The target was 6,7-dimethyl-8-ribityllumazine synthase from Archaea.

Target sequence: MGIAIVSSLFNEEITNEMRKSTKATARKLKAKISCEYAVPGVCDIPFALQKAFKRRDVQAAVVLGAVVKGETEHDRLIAEVAAHKCVGLSLKYEKPVGFGIIGPGATWAKARKRGKEYGERAMCAAVEMCKL

Starting binder sequence: MKKPKIILKISKPKYNEEYGFYESYMEIFLIETGKSFKILLQSLEESFIESIQDALLELVADEYNVSKDEIEVIYE

Predicted starting complex, target first:
């Protein structure tokens, strides 16, 4: 009965802050973290989320990542595909997900300032949704 | 009137002043089993959340192999 954390390593300055914030929030809320997967990029998140959702000790997941505007020509597509696939996995496994991926459309300046808040809010939501 | 097999509750994206971004819950209620679960979306872009919400009906229909006529959508 716990929460999985699935995060990307890309834009590590931001995503390290997200992972730190998410874990601190879980401790504050006394929520169990059943597993943690770190993957290279945002497009790799759905693969690890599926592995997490197959686990019987995972009730919900938090997905974390950052897509900064202008890093690739496909920033918007990357964010959209990741969101669609994560929603699809939530439907397939009937398990809630807190979607904490920054982007699309985030400048570096805005993204850098939001890692803590994204990680915190996504974990708060995952804990709240587990109580249902 | 047909009874739905699935109810989707989709909230309008709302700006959360405390965190500084938009958020929305999408709730899926499976009538046959009585199960429900939620998905939280958060984004700096309201329109990004809306684009995912616009896709939700088809995603649900495909996943559960039901027709769109069997899904009731409630916007909050």
């Amino acid at each position: 009965m716990g929460i999985a954390i699935v995060s990307s390593l890309f834009n590590e300055e931001i995503t390290n802050e997200m992972r730190k914030s998410t874990k601190a929030t879980a401790r504050k809320l006394k929520a169990k973290i059943s597993c943690e997967y770190a993957v290279p990029g945002v497009c790799d998140i759905p693969f690890a989320l599926q592995k997490a959702f197959k686990r019987r000790d995972v009730q919900a997941a938090v997905v974390l990542g950052a897509v900064v505007k202008g890093e690739t020509e496909h920033d918007r597509l990357i964010a959209e595909v990741a969101a669609h696939k994560c929603v699809g996995l939530s439907l397939k496994y009937e398990k809630p997900v807190g979607f904490g991926i920054i982007g699309p459309g985030a400048t570096w300046a805005k993204a850098r300032k939001r890692g803590k808040e994204y990680g915190e809010r996504a974990m708060c939501a995952a804990v709240e949704m587990c109580k249902l | 009137m047909k009874k739905p097999k699935i109810i989707l509750k989709i909230s309008k994206p709302k700006y959360n002043e405390e965190y500084g971004f938009y958020e929305s819950y999408m709730e899926i209620f499976l009538i046959e089993t009585g199960k429900s679960f939620k998905i939280l979306l958060q984004s700096l872009e309201e329109s990004f959340i809306e684009s995912i919400q616009d896709a939700l009906l088809e995603l649900v229909a495909d996943e559960y192999n039901v027709s769109k006529d069997e899904i009731e959508v409630i916007y909050e």

All structures and mutation effects described here were computed predictions, not measurements.

Trial 1 introduced L44E, and predicted affinity was essentially unchanged. In a binder loop, Leu44 had rested against target Ala106. Glutamate gave up that contact for salt bridges to target Lys110 and Arg114, while the backbone hydrogen bond to target Tyr118 persisted. The new ion pairs may have only repaid the lost packing and the cost of removing water from charged groups. The starting design remained the baseline.

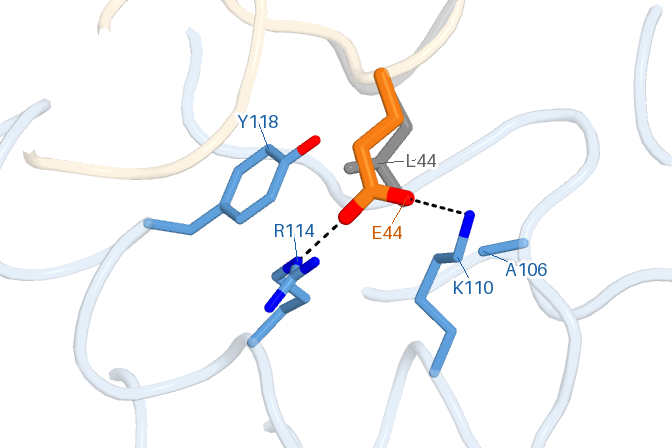
L44E beside target Ala106, Lys110, Arg114 and Tyr118, with the old side chain gray, the new one orange and target residues blue. The close-ups each come from a single predicted structure, whose polar contacts are dashed; the description keeps to bonds found in a majority of the models.

With K38Y+Q42E in trial 2, predicted affinity fell sharply. Both mutations lay on the binder's fourth strand, which paired with a target strand. Tyr38 added target Leu132 to the Met129 contact made by lysine. Glu42 formed a salt bridge with target Arg121 but lost glutamine's packing on Tyr118, and binder Tyr19 and Phe21 lost touch with target Glu117. The new charge may have disturbed this cluster, although the two mutations could not be judged separately.

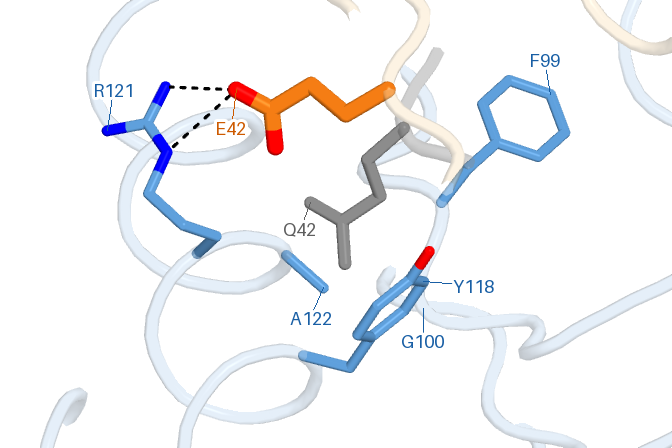
Q42E with target Phe99, Gly100, Tyr118, Arg121 and Ala122.

Trial 3, E63R, also brought a large fall in predicted affinity. On the binder's helix, Glu63 had lain against target Leu91 and Lys92. Arginine preserved both contacts and hydrogen-bonded to the backbone of those residues, but binder Leu30, Phe37 and Leu59 lost their respective contacts with target Glu94, Ser90 and Val87. A positive charge beside Lys92 was plausibly less suitable than a negative one, and the added hydrogen bonds evidently did not compensate.

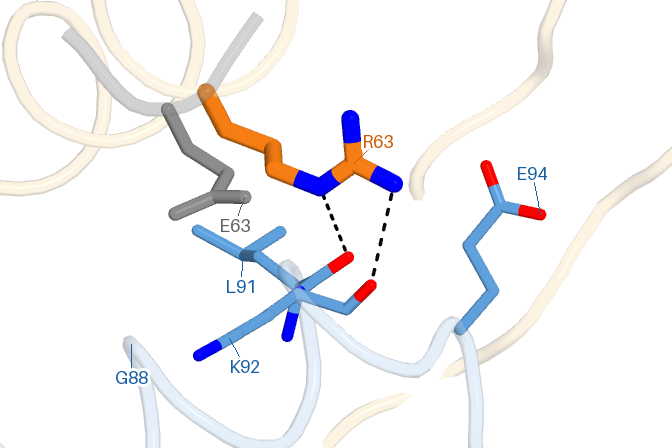
E63R with target Gly88, Leu91, Lys92 and Glu94.

Predicted affinity dropped steeply in trial 4, with Y25R+F48R. Tyr25, on the binder's third strand, had hydrogen-bonded to target Arg121 and Glu128 and packed against Met129. Arginine paired with Glu128 but left Met129 and brought a like charge near Arg121. In the binder's helix, Phe48 had covered target Ala79, Glu80, Ala83 and Pro104; Arg48 packed only against Pro104, with a hydrogen bond to the Ala79 backbone. Either exchange of an aromatic surface for a charge could have been costly.

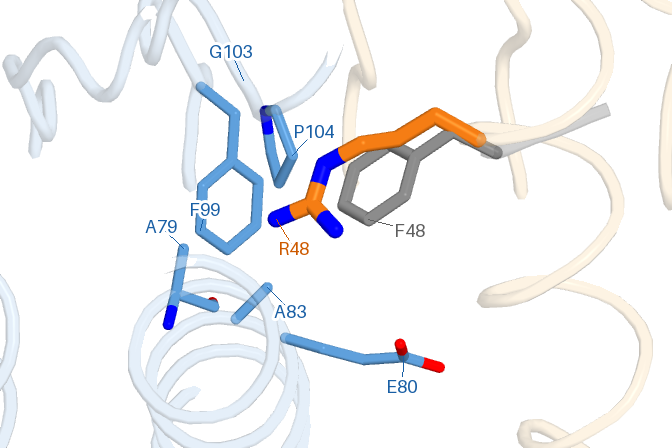
F48R with target Ala79, Glu80, Ala83, Phe99, Gly103 and Pro104.

Trial 5 made the substitution F21Y, and predicted affinity fell a long way. Phe21, on the binder's third strand, had nestled against target Glu117, Tyr118 and Arg121. Tyrosine lost the Glu117 contact, and the backbone hydrogen bond between binder Leu40 and target Val97 disappeared. The site may have been too closely fitted for an extra hydroxyl, so that even this conservative change shifted the binder.

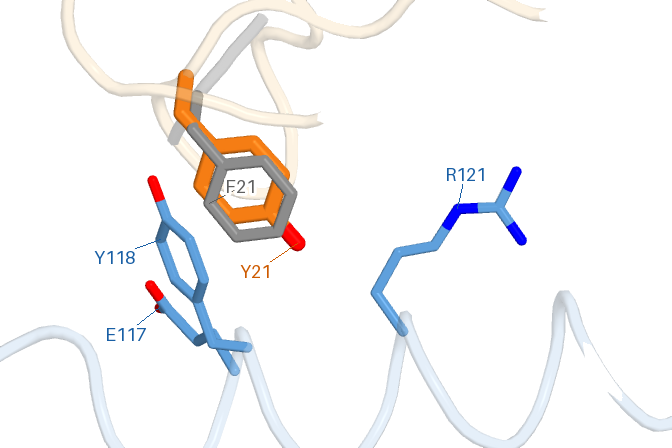
F21Y with target Glu117, Tyr118 and Arg121.

In trial 6, F48L lowered predicted affinity substantially. Leucine still reached target Glu80 and Pro104, but not Ala79 or Ala83. Binder Leu44 gained packing on target Arg114 and Tyr118, whereas Leu40 again lost its backbone bond to target Val97. Hydrophobic character alone was apparently insufficient at binder position 48, where a broad ring could span the target's helix and the neighboring loop.

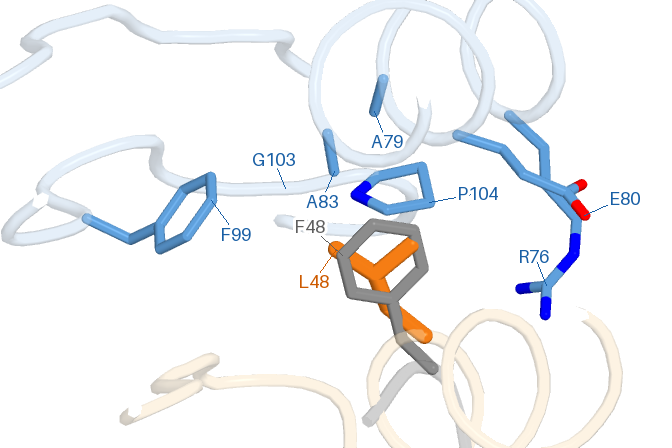
F48L with target Arg76, Ala79, Glu80, Ala83, Phe99, Gly103 and Pro104.

The pair L30D+L56M, in trial 7, caused a large decline in predicted affinity. Leu30, on the binder's third strand, had packed against target Glu94, whereas aspartate made no lasting contact and may have been repelled by it. In the binder's helix, Met56 settled onto target Val87, which leucine had only grazed, but binder Ile39 lost its packing on Val87 and Ser90. Methionine may have displaced an existing contact, though neither mutation was tested alone.

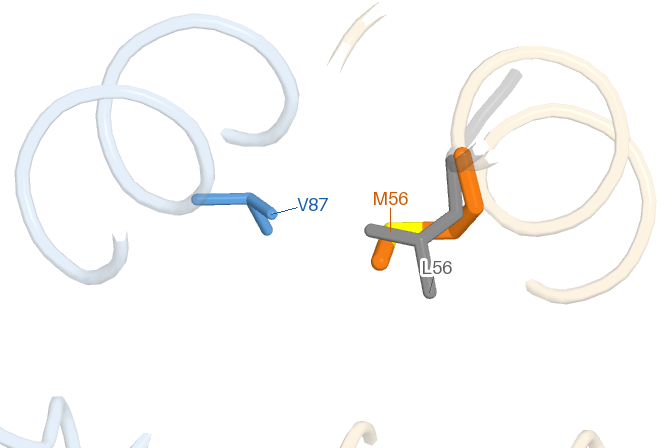
L56M with target Val87.

Trial 8 tested K38E, and predicted affinity fell. Like lysine, glutamate lay against target Met129, and it added a contact with Leu132 and a backbone hydrogen bond to Val97. These gains did not explain the outcome. One possibility was that a carboxylate was poorly suited to this nonpolar patch, with the acidic target Glu128 nearby.

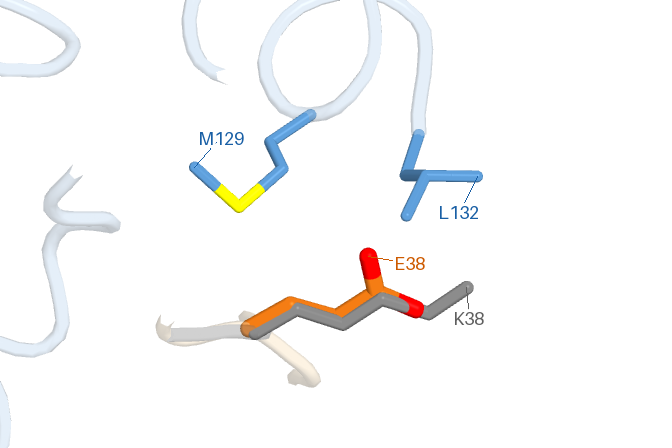
K38E with target Met129 and Leu132.

Predicted affinity fell heavily with I39V in trial 9. From the binder's fourth strand, Ile39 had reached target Val87, Ser90 and Val97. Valine, shorter by one carbon, made only glancing contacts, and the adjacent binder Leu40 lost its backbone hydrogen bond to target Phe99. The full length of isoleucine seemed necessary to fill this space and keep the paired strands seated.

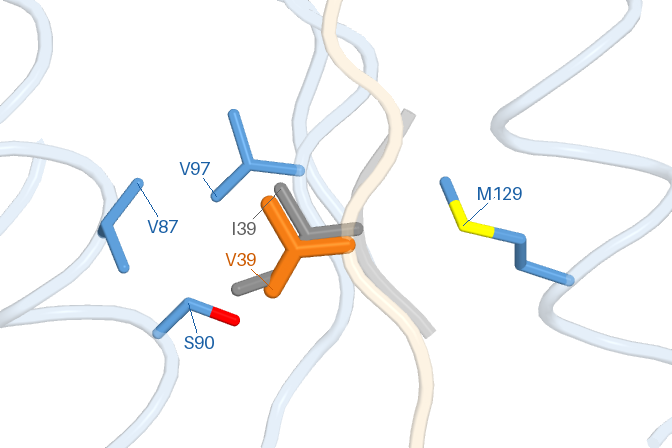
I39V with target Val87, Ser90, Val97 and Met129.

Trial 10 combined F21D+Y64W, with a steep loss of predicted affinity. Binder Asp21 formed a salt bridge to target Arg121 in place of the phenyl ring's packing on Glu117, Tyr118 and Arg121. On the binder's helix, Trp64 maintained tyrosine's packing on target Leu91 but lost the hydrogen bond to its backbone. The result was consistent with a need for a fitted ring at position 21, although the change at 64 could also have contributed.

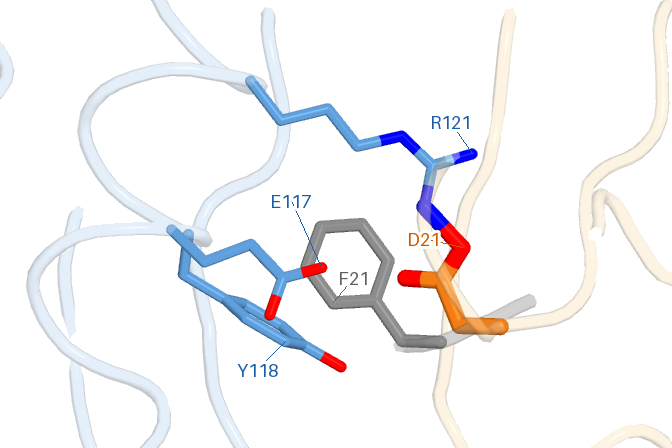
F21D with target Glu117, Tyr118 and Arg121.

For L40G+F48L, in trial 11, predicted affinity was far below the baseline. Binder Leu40 had made backbone hydrogen bonds to target Val97 and Phe99 while its side chain lay against Arg121 and Ala125. Glycine lost both kinds of interaction, as might be expected of a flexible residue that favors strands poorly. Binder Leu48 again missed target Ala83. Since F48L alone had produced a large fall, glycine's share was uncertain.

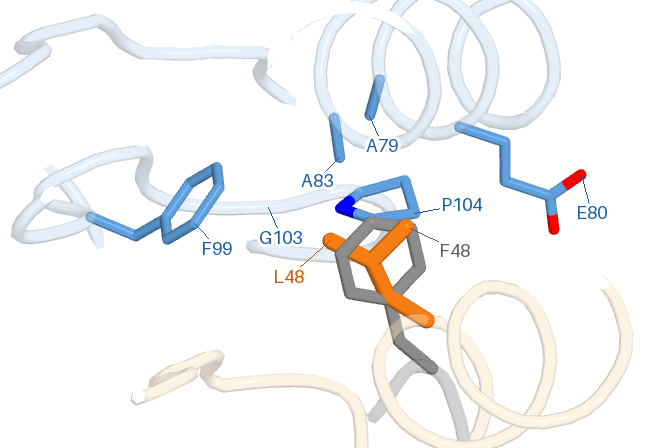
F48L with target Ala79, Glu80, Ala83, Phe99, Gly103 and Pro104.

Trial 12 changed the same strand by L40V alone, and predicted affinity declined. Valine preserved both backbone hydrogen bonds and packed against target Ala125 and Met129, but no longer reached Arg121. Because the strand pairing survived, the loss suggested that side-chain size mattered in its own right at this position.

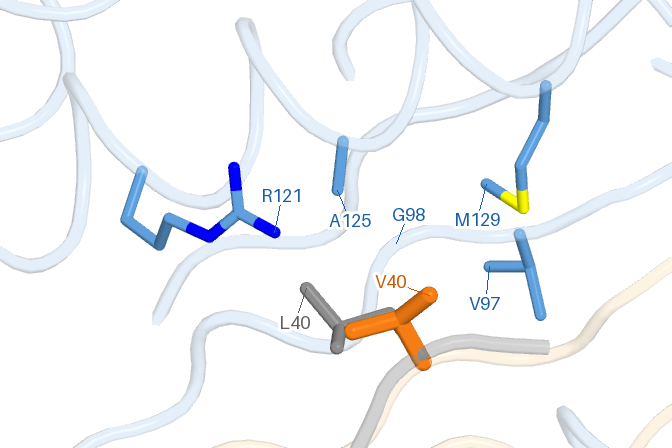
L40V with target Val97, Gly98, Arg121, Ala125 and Met129.

A large fall in predicted affinity followed Y25K+A55Q in trial 13. Binder Lys25 kept none of tyrosine's contacts with target Arg121, Glu128 and Met129. On the binder's helix, Gln55 packed against and hydrogen-bonded to target His84, which alanine had scarcely reached. As in trial 4, a positive side chain seemed a poor substitute for Tyr25, but in both trials a second mutation clouded the comparison.

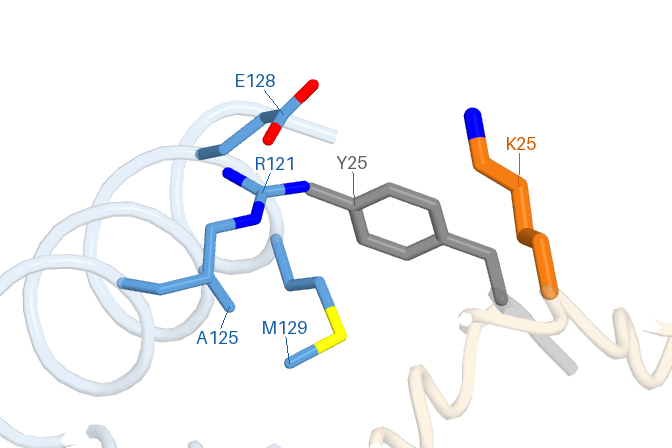
Y25K with target Arg121, Ala125, Glu128 and Met129.

In trial 14, F21M+L56P sent predicted affinity sharply down. Binder Met21 touched target Glu117 and Tyr118 but lacked phenylalanine's contact with Arg121. Binder Pro56 lost leucine's marginal contact with target Val87 and, having no backbone amide hydrogen, may have distorted the binder's helix. The backbone bond from binder Leu40 to target Val97 was also lost. Either mutation could have been responsible.

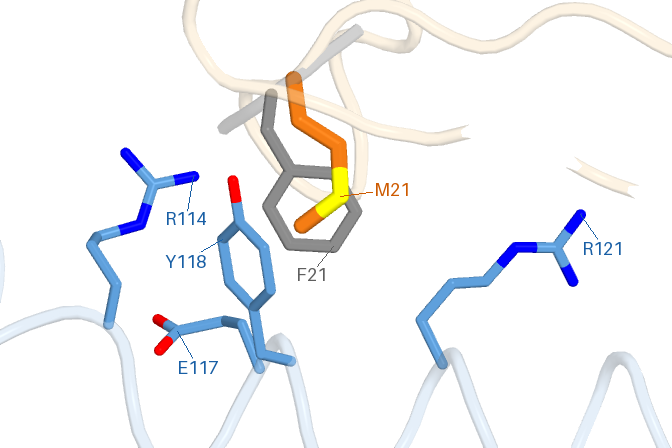
F21M with target Arg114, Glu117, Tyr118 and Arg121.

Trial 15, E23V, reduced predicted affinity greatly. Glu23, on the binder's third strand, had formed a salt bridge with target Arg121. Valine had no stable contact with the target, and binder Tyr19 parted from target Glu120. This ion pair appeared to be important, perhaps because it balanced the charge of an arginine surrounded by binder side chains.

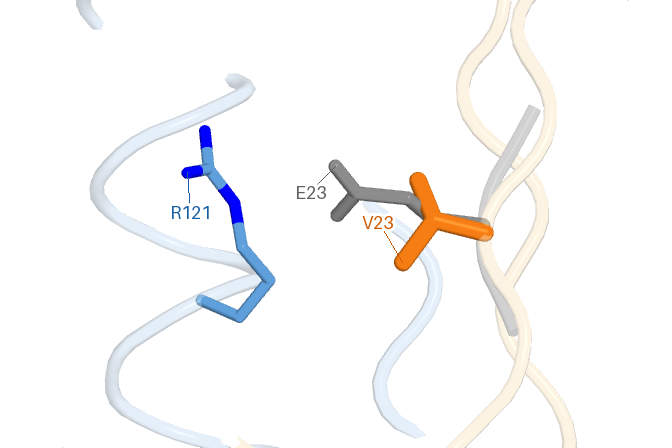
E23V with target Arg121.

With E23Q+Y64I in trial 16, predicted affinity again fell steeply. Binder Gln23, similar in shape to glutamate but neutral, only brushed target Arg121. Binder Ile64 lost both the packing and the hydrogen bond that tyrosine had made with target Leu91, and neighboring Glu63 left target Lys92. The result fitted a need for negative charge at position 23, without separating it from the losses at 64.

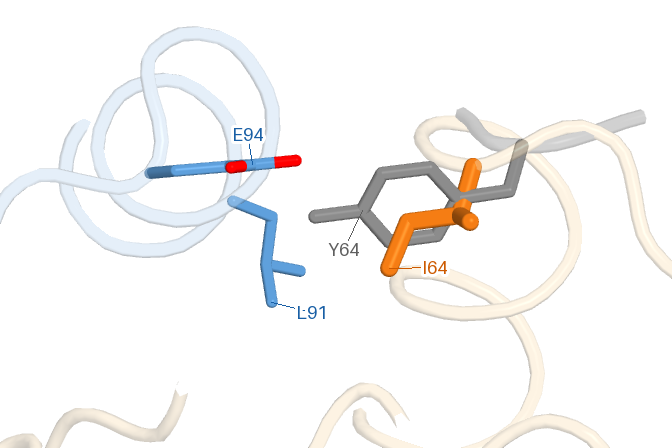
Y64I with target Leu91 and Glu94.

Trial 17 introduced T33K, and predicted affinity rose. Thr33, in the binder loop between the third and fourth strands, had made no consistent contact with the target. Lysine formed a salt bridge to target Glu94, which already paired with binder Lys35. Binder Phe48 lost its contact with target Ala83, but the new ion pair came without sacrificing any contact at position 33 itself, which may explain the net gain. This design became the baseline.

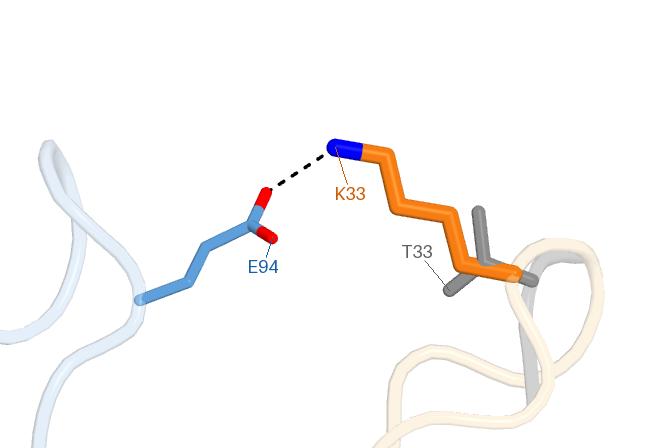
T33K with target Glu94.

Trial 18 added K38A+L40F to that baseline, and predicted affinity rose again. Binder Phe40 retained the backbone bonds to target Val97 and Phe99 and leucine's packing on Arg121, Ala125 and Met129, while extending to Gly98 and Ala122. Binder Ala38 still touched target Met129 but gave up lysine's contact with Leu132. Binder Tyr25 and Phe37 gained contacts with target Ala125 and Pro96, respectively. The ring probably filled the space between the target's strand and helix more completely, in keeping with the falls seen with valine and glycine. Alanine may have made room for it, but the credit could not be divided. Both mutations were kept.

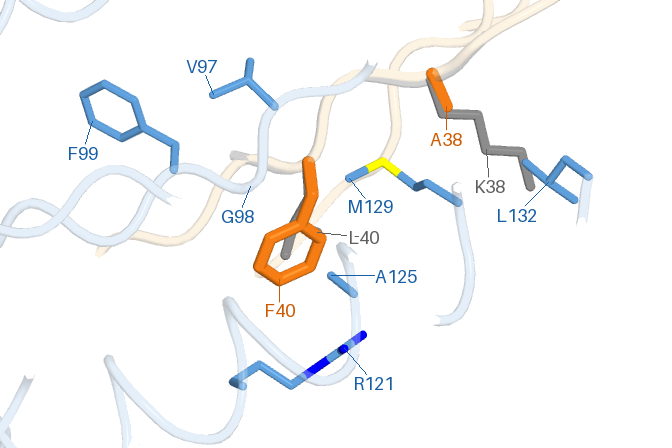
K38A+L40F with target Val97, Gly98, Phe99, Arg121, Ala125, Met129 and Leu132.

The best design overall carried T33K+K38A+L40F. Its predicted affinity was far above that of the starting design, and its interface was modelled with confidence.

Final binder sequence: MKKPKIILKISKPKYNEEYGFYESYMEIFLIEKGKSFAIFLQSLEESFIESIQDALLELVADEYNVSKDEIEVIYE

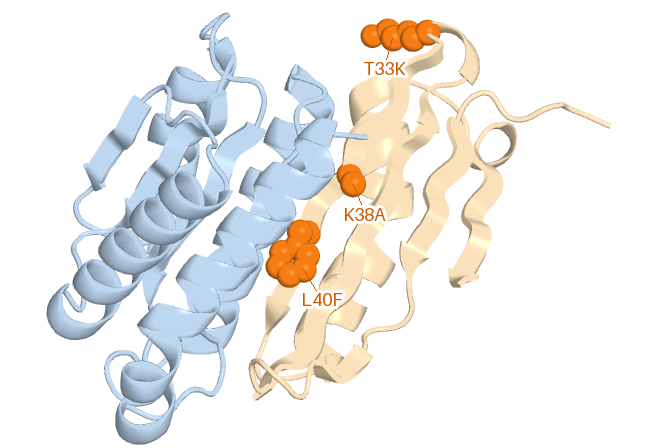
The whole final complex, with the target pale blue, the binder pale orange and the side chains that differ from the start as orange spheres.

Taken together, the predictions favored a binder strand paired with target Val97 and Phe99 and flanked by well-fitted nonpolar side chains. Binder position 39 was better served by isoleucine than valine, and position 40 by a large residue, with the best result coming from Phe40 alongside a small Ala38. Phenylalanine was preferred at binder position 48, over target Ala79, Glu80, Ala83 and Pro104, and at position 21, against target Glu117, Tyr118 and Arg121. Binder Tyr25 and Tyr64, each combining packing with hydrogen bonding, appeared worth keeping, although they were replaced only in paired mutations.

The favored charges were glutamate at binder position 23 for target Arg121, lysines at 33 and 35 for target Glu94, and glutamate rather than arginine at 63, beside target Lys92. Position 44 accepted either leucine or glutamate. The predictions argued against shrinking the central hydrophobic side chains, adding a hydroxyl at 21, placing an acid at 38, and probably putting glycine in the paired strand or proline in the helix. Trading existing packing for a salt bridge never raised predicted affinity, whereas adding one from a previously unengaged loop position did.